# Recognition of a sigma-70 family protein by a helical minibinder

The target is an RNA polymerase sigma factor of the sigma-70 family from Spirosomataceae, possibly just one domain of the protein. Sigma factors direct bacterial RNA polymerase to promoters.

Target sequence: MFEVIKDIEIWESFRNGDEDAYSILYREHVGAMYRYGMSLSSLSEYFVFDCIHDVFTEIWAKRATITTPTNIRSYLLKALKNRMQNQILRRESKFLPIKDGEFDELWEDSVSDEMAFFNNYGFSKEELVNKLIAQLPPRQQEALRLRFVEELEYSEVANVMSINRQSAQNLVVRAVEKLRKTFPSLNL

The site is largely helical. It combines nonpolar target residues, including V129, L144, F148, L179 and F183, with charged ones such as K125, E151 and R180. The binder has 64 residues and meets this surface with its first two helices and the loop between them.

Starting binder sequence: SDRGFLKLLLEILKMAENEEEFEKIYEYVLSFMEEMRRSGGEEDREDVEEFMEELNRIVAERRR

Folding the sequences together gives this model.
């Protein structure tokens, strides 16, 4: 199916109870939500998918009352972040975290070894992005991912991160400047 | 995504402080675009065409 050009039309159909529109909304956004959710936590992909499911279950239940967002992608990413943060806090205070170390270990190993991998001319995009971002402070990493991996505008980055637009822009500018300083050391 | 990474590379290129940095980043951008064109689908080729215009603008502004 071709990309839907009119996200707002699909959103309005979903609000009116159209289950096909709800399914389209899920398919169009689950990839970005998964990618962003995995970048926020070292917990398992099962935890991230559970949180994505919770987000969609909640917006379906509240569909008649949700104000149509200006940007659906950023709305869903923010909802996912909030849900994950709430679930992590509940796990820390009441339940042990679900331990699935193979994903955490894979990410750590990938970041630590990227110089050799990068020299072999790879377009494993997540590995390249993680290599470039790994040296940044956490909030700069998040802002950069939202800006360039998720392709959000600064106002949308700000919305997802609950900061003002100027702060989102400053985080990205500082991140890009740090990446520039390390770029000559890459064996390209 | 390849599109997002290319946008990041172009932002890094705009921030180059001297000709040596600019040339290194520029050559990497061209290499990345060529790989996108060769091994990618129609979407990647369209992205390369779109961002080639931006790349040319960056080069033109630098030479002024």
């Amino acid at each position: 199916m071709f990309e839907v050009i009119k996200d707002i039309e699909i959103w309005e159909s979903f609000r009116n109870g159209d289950e096909d529109a709800y399914s389209i909304l899920y398919r169009e956004h689950v990839g970005a939500m998964y990618r962003y959710g995995m970048s926020l936590s070292s917990l398992s992909e099962y935890f991230v998918f559970d949180c994505i499911h919770d987000v969609f279950t909640e917006i379906w239940a509240k569909r008649a009352t949700i104000t149509t967002p200006t940007n659906i992608r950023s709305y869903l990413l923010k909802a996912l972040k909030n849900r994950m943060q709430n679930q992590i806090l509940r796990r820390e205070s009441k339940f042990l975290p679900i331990k699935d170390g193979e994903f955490d270990e894979l990410w750590e190993d990938s970041v630590s070894d990227e110089m050799a991998f990068f020299n072999n001319y790879g377009f494993s995009k997540e590995e390249l992005v993680n290599k470039l971002i790994a040296q940044l402070p956490p909030r700069q990493q998040e802002a950069l991912r939202l800006r360039f991996v998720e392709e959000l505008e600064y106002s949308e980055v700000a919305n997802v991160m609950s900061i003002n637009r100027q702060s989102a822009q400053n985080l990205v500018v500082r991140a890009v400047e740090k990446l520039r300083k390390t770029f000559p050391s890459l064996n390209l | 995504s390849d599109r997002g990474f290319l946008k990041l590379l172009l932002e890094i290129l705009k921030m180059a402080e001297n000709e040596e940095e600019f040339e290194k980043i520029y050559e990497y951008v061209l290499s990345f675009m060529e790989e996108m064109r060769r091994s990618g689908g129609e979407e990647d080729r369209e992205d390369v065409e779109e961002f080639m215009e931006e790349l040319n603008r960056i080069v033109a502004e630098r030479r002024r």

All structures and effects on binding described here come from computation, and none has been measured. Each candidate is made from, and compared with, the best design so far, called the baseline.

## I25→R

The replacement I25→R is predicted to destabilize the complex severely. In the baseline, I25 of the binder's second helix rests against target F183, whereas the candidate has no reliable binding mode. A positive charge probably suits this aromatic patch poorly, especially with target R180 nearby.

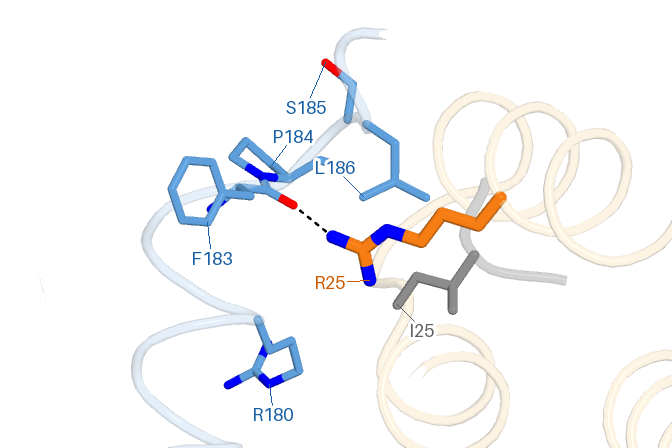
I25→R is shown near target R180 and F183, with the old side chain gray, the new one orange and target residues blue. In every panel, a dashed line is a polar contact in that particular model; the text counts only contacts that most of the models share.

## I12→M and E17→W

Together, I12→M and E17→W are computed to be unfavorable. In the first helix, M12 keeps isoleucine's contacts with target L179 and R180 and adds F183. In the loop, W17 still lies against R180 but cannot form glutamate's salt bridge. The lost charge pair may outweigh the added packing, though neither replacement is tested alone.

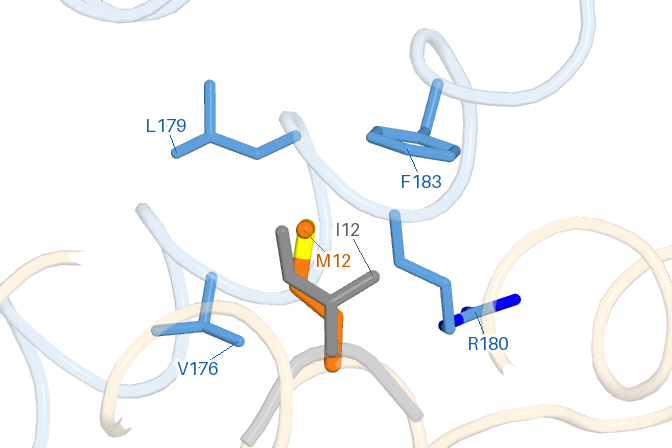
I12→M is shown with target V176, L179, R180 and F183.

## I25→W and S31→V

The pair I25→W and S31→V is predicted to diminish binding. W25 reaches target R180 as well as F183, and V31 meets target L188 where serine had no lasting contact. The added contacts do not explain the decline, although the bulky indole may fit awkwardly.

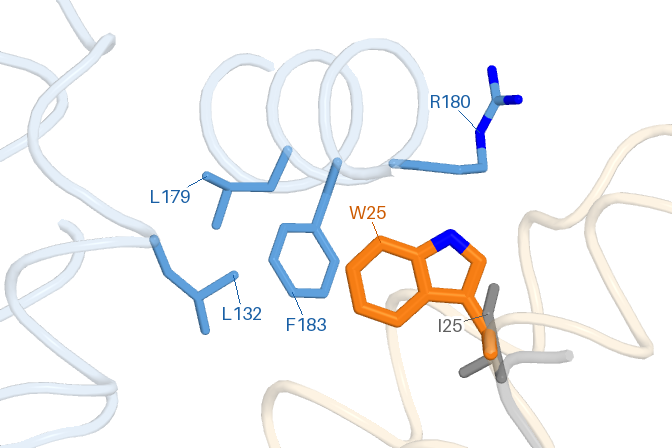
I25→W is shown with target L132, L179, R180 and F183.

## L8→W

On its own, L8→W is predicted to be very harmful. Binder L8 sits among target L144, F148 and L179, and with tryptophan there the binder cannot be placed with confidence. This hydrophobic pocket is probably too small for a double ring.

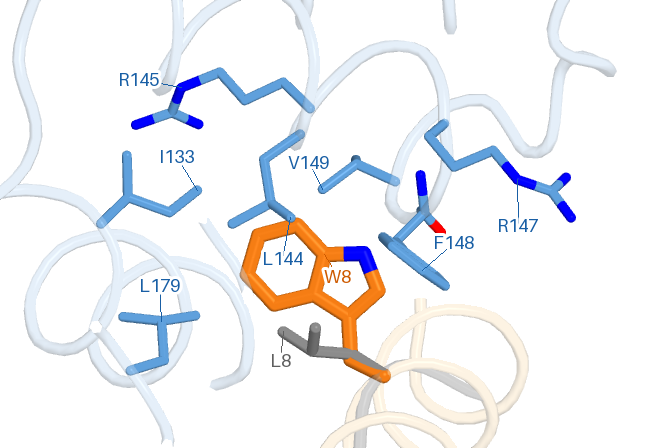
L8→W is overlaid on the baseline pose, among target L144, F148 and L179.

## M15→L and I25→L

Combining M15→L with I25→L is computed to be strongly unfavorable. Binder M15 had lain across target V176, E177 and R180, and I25 against F183; the candidate's position is uncertain. Both replacements preserve hydrophobicity, which suggests that shape matters at one or both positions.

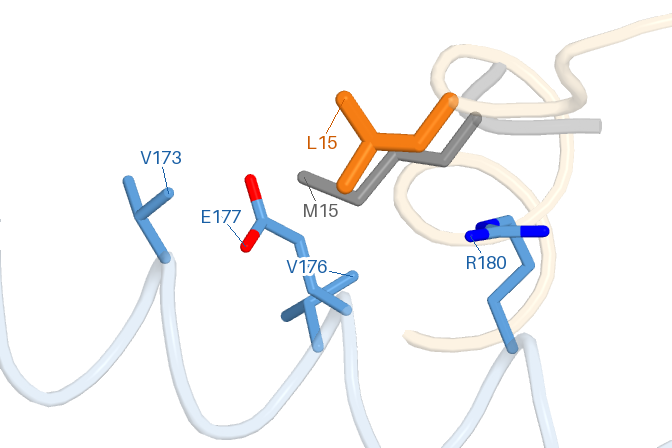
M15→L is shown with target V173, V176, E177 and R180.

## L8→A and Y28→R

A large loss of binding is predicted for L8→A with Y28→R. No dependable arrangement of the complex emerges. Alanine would leave the pocket at target L144, F148 and L179 underfilled, while arginine puts a charge where the binder's Y28 ring met target F183 and L188. Either could be responsible.

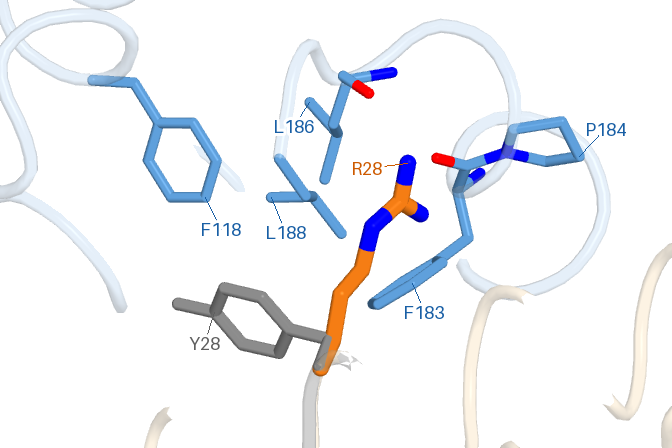
Y28→R is superimposed on the baseline pose, near target F183, L186 and L188.

## G4→Y and E17→D

The replacements G4→Y and E17→D are predicted to destabilize the complex. Binder G4 only grazes target F148 and E151, whereas Y4 lies against V149. The shorter D17 keeps the salt bridge to target R180 but loses the accompanying packing, and binder F5 loses target L132. These losses may exceed what tyrosine adds.

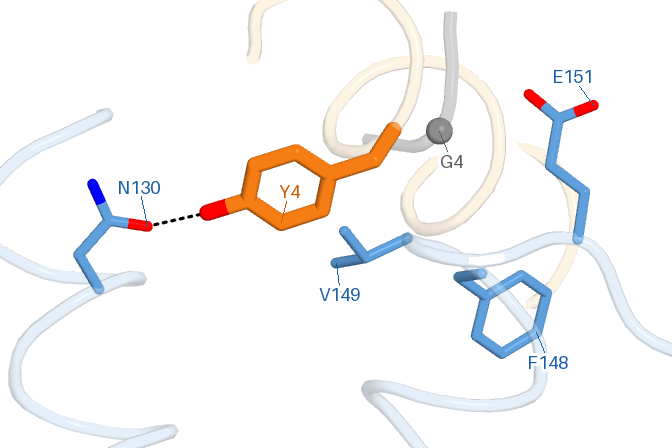
G4→Y is shown with target N130, F148, V149 and E151.

## G4→Y and M15→W

Pairing G4→Y with M15→W is predicted to diminish binding sharply. The model no longer settles on a binding geometry. Since the previous candidate docks with Y4, suspicion falls on tryptophan, which may be too large for methionine's place beside target V176, E177 and R180. A joint effect remains possible.

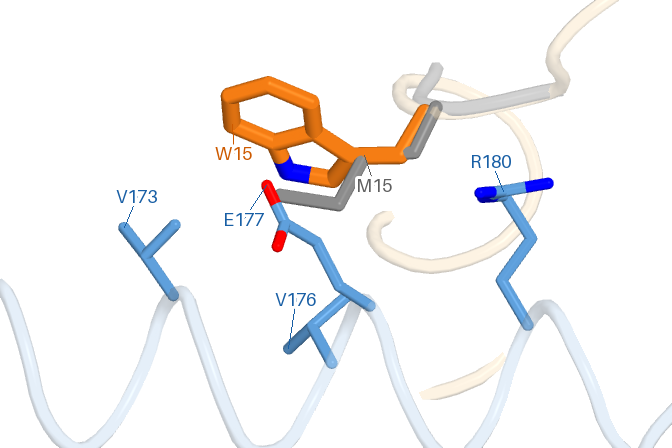
M15→W is shown with target V173, V176, E177 and R180.

## F32→Y

The replacement F32→Y is predicted to be harmless, but brings no gain. Binder F32 has no persistent target contact in this baseline, and Y32 merely brushes target K125, while binder F5 loses target L128. The hydroxyl apparently finds little to do, and the baseline stays.

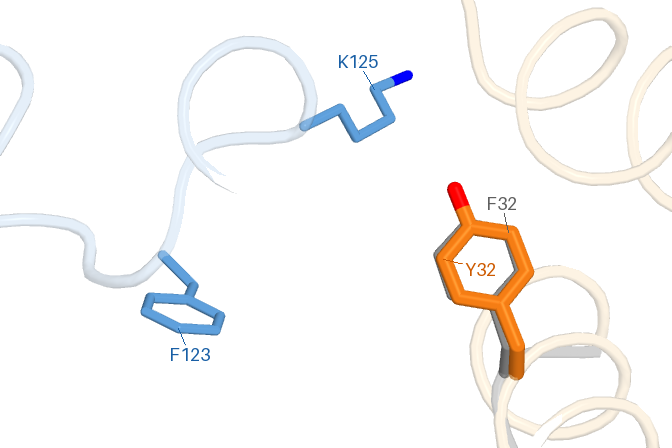
F32→Y is shown with target F123 and K125.

## F5→M and E21→N

Introducing F5→M and E21→N is computed to be highly unfavorable. The candidate lacks a trustworthy docked structure. It gives up both the ring that covered target L128, V129 and L132 and a salt bridge to target R180, so the two costs cannot be separated.

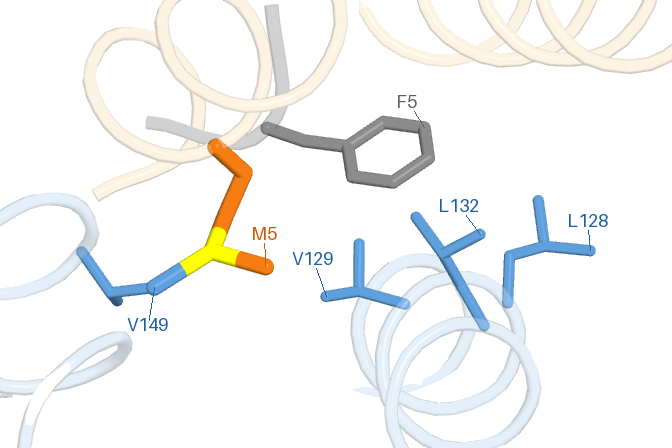
F5→M is shown with target L128, V129, L132 and V149.

## D2→A

The single replacement D2→A is predicted to boost binding. Binder A2 still touches target K125, although aspartate's salt bridge is gone. Binder L8 and I12 now reach target L132, F32 meets L128, and binder K7 is no longer close to the like-charged target R147. Alanine may let the helices seat better, and an exposed salt bridge often contributes little. This candidate becomes the baseline.

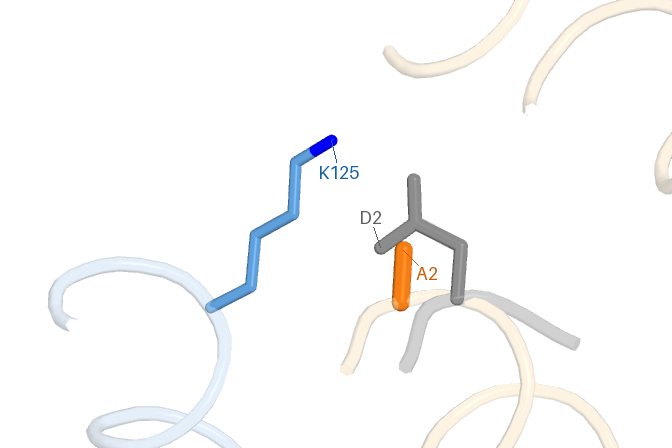
D2→A is shown beside target K125.

## G4→L and E21→Q

Together, G4→L and E21→Q are predicted to destabilize the complex greatly. No convincing placement is found. Leucine adds bulk where glycine skimmed target F148 and V149, and glutamine removes the charge that paired with target R180. Both crowding and loss of the salt bridge are plausible causes.

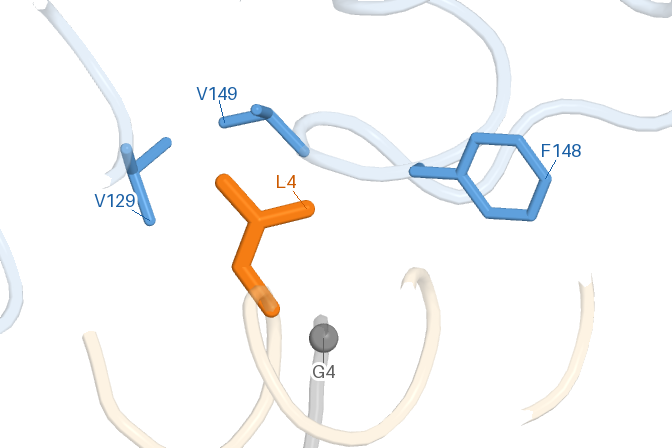
G4→L is shown with target V129, F148 and V149.

## I25→A

Shortening a side chain with I25→A is predicted to be very harmful. Binder A25 still touches target F183, and I12 now does too, but binder F5 and L8 lose target L128 and L132, respectively. A new hydrogen bond from binder S1 to target E151 does not compensate. A methyl group probably covers too little of F183.

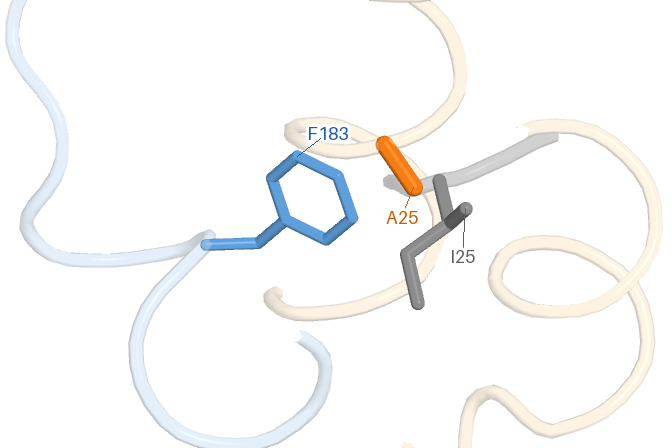
I25→A is shown beside target F183.

## K24→S and Y28→F

The combination of K24→S and Y28→F is computed to be favorable. Like lysine, S24 makes only glancing contact with target F183 and P184. The binder shifts, however, and F28 keeps F183 while exchanging L188 for K125, L128 and V129. Binder F5 leaves target L128 and L132 for E126, N130 and I133. Losing the hydroxyl may let ring 28 settle into less polar surroundings, though S24 could also contribute. Both replacements enter the baseline.

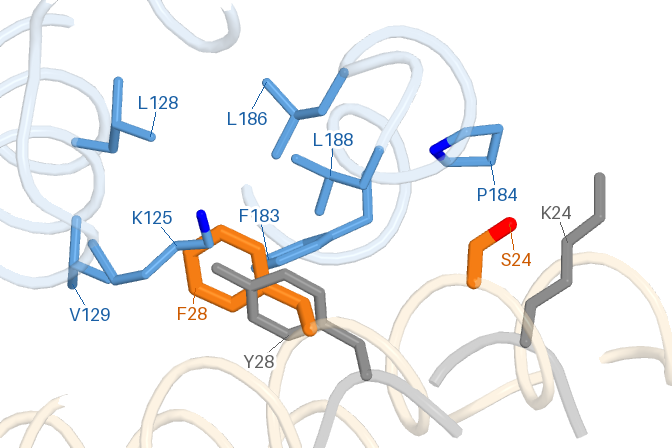
Y28→F and K24→S are shown with target K125, L128, V129, F183 and P184.

## E21→L and F32→L

With E21→L and F32→L, binding is predicted to diminish steeply. The binder's orientation becomes uncertain. L21 cannot form the salt bridge to target R180, and L32 replaces a ring that now rests on target K125, E126 and V129. All three candidates lacking E21 fare very poorly, although each carries a second replacement.

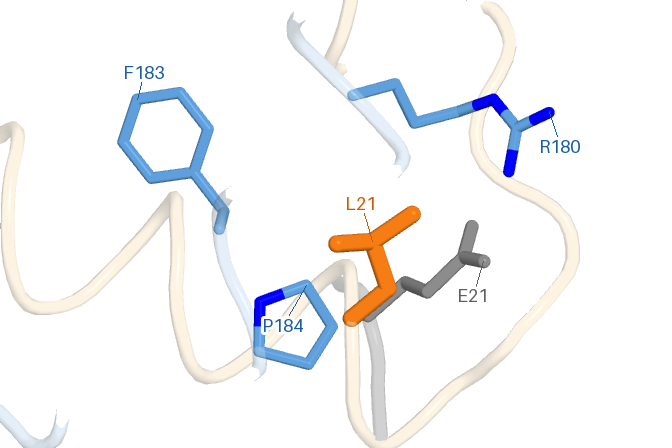
E21→L is laid over the baseline pose, near target R180, F183 and P184.

## F5→L and S24→R

The pair F5→L and S24→R is computed to be about neutral. Binder L5 retains target E126 and V129 but loses N130, I133 and V149, while R24 settles against target P184. Either the outer contacts of F5 matter little or arginine offsets their loss. The baseline is unchanged.

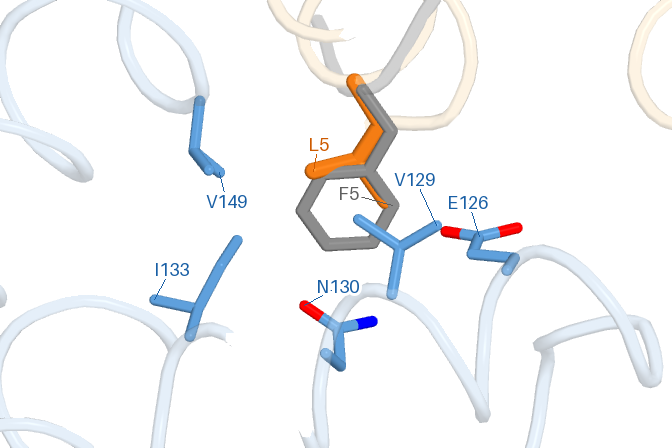
F5→L is shown with target E126, V129, N130, I133 and V149.

## L8→I and I12→V

Jointly, L8→I and I12→V are predicted to stabilize the complex. Binder I8 keeps target L144 and F148 but loses I133 and L179. V12 keeps L179 and R180 but loses V176 and F183, and binder E11 gains V176. Contacts alone do not explain the benefit; compact, branched side chains may fit the shifted interface better. Both replacements are carried forward.

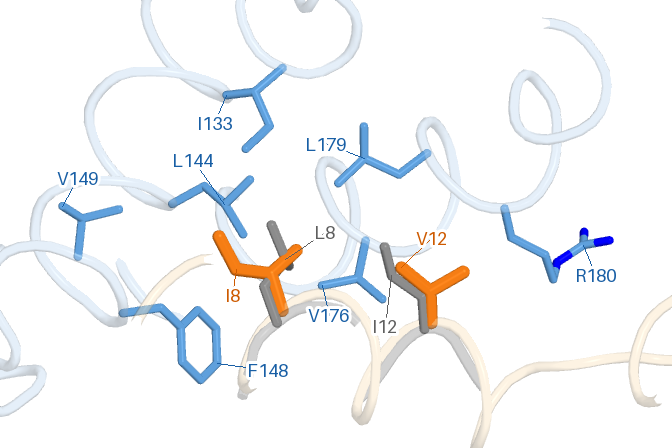
L8→I and I12→V are shown with target L144, F148, V176, L179 and R180.

## M15→F and I25→M

Making M15→F and I25→M is predicted to be harmless, without improving binding. Binder F15 adds target V173 to V176 and E177, and M25 adds R180 to F183. Elsewhere, contacts form with target F123, but binder E35 loses a hydrogen bond to the backbone of target E126. Gains and losses may cancel, and the baseline stands.

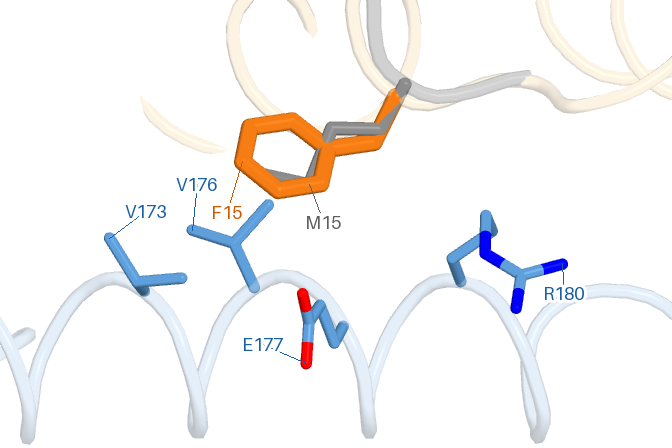
M15→F is shown with target V173, V176, E177 and R180.

## The final design

The best design carries D2→A, L8→I, I12→V, K24→S and Y28→F. It is predicted to bind far better than the starting binder, and its interface is modelled with confidence.

Final binder sequence: SARGFLKILLEVLKMAENEEEFESIYEFVLSFMEEMRRSGGEEDREDVEEFMEELNRIVAERRR

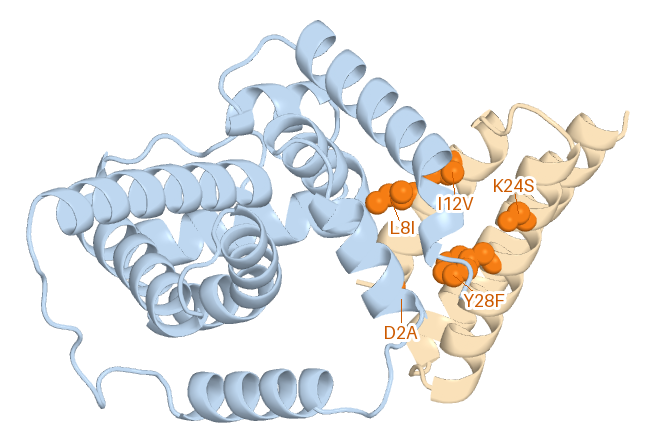
The final complex is shown with the target pale blue, the binder pale orange and side chains that differ from the start as orange spheres.

## What the target wants from a binder

Along the first helix, the predictions favor moderately sized hydrophobic side chains: binder I8 against target L144 and F148, V12 against L179 and R180, and M15 against V176 and E177. Binder F5 covers the patch around target V129. Alanine is preferred to aspartate at position 2, and neither candidate design strategy at position 4, aromatic or aliphatic, improves on glycine in the pairs tested.

On the second helix, they favor a substantial nonpolar residue at 25 against target F183, with isoleucine retained and methionine tolerated alongside F15. Binder F28 spans target V129 and F183, and F32 rests on K125, E126 and V129. Around this core, binder E17 and E21 form salt bridges with target R180, R3 pairs with E151, and S24 and E35 supply hydrogen bonds.

The clearest things to avoid are tryptophan at 8 and arginine or alanine at 25. Paired replacements also caution against giving up either glutamate beside target R180. Overall, the predictions favor a close fit over added bulk.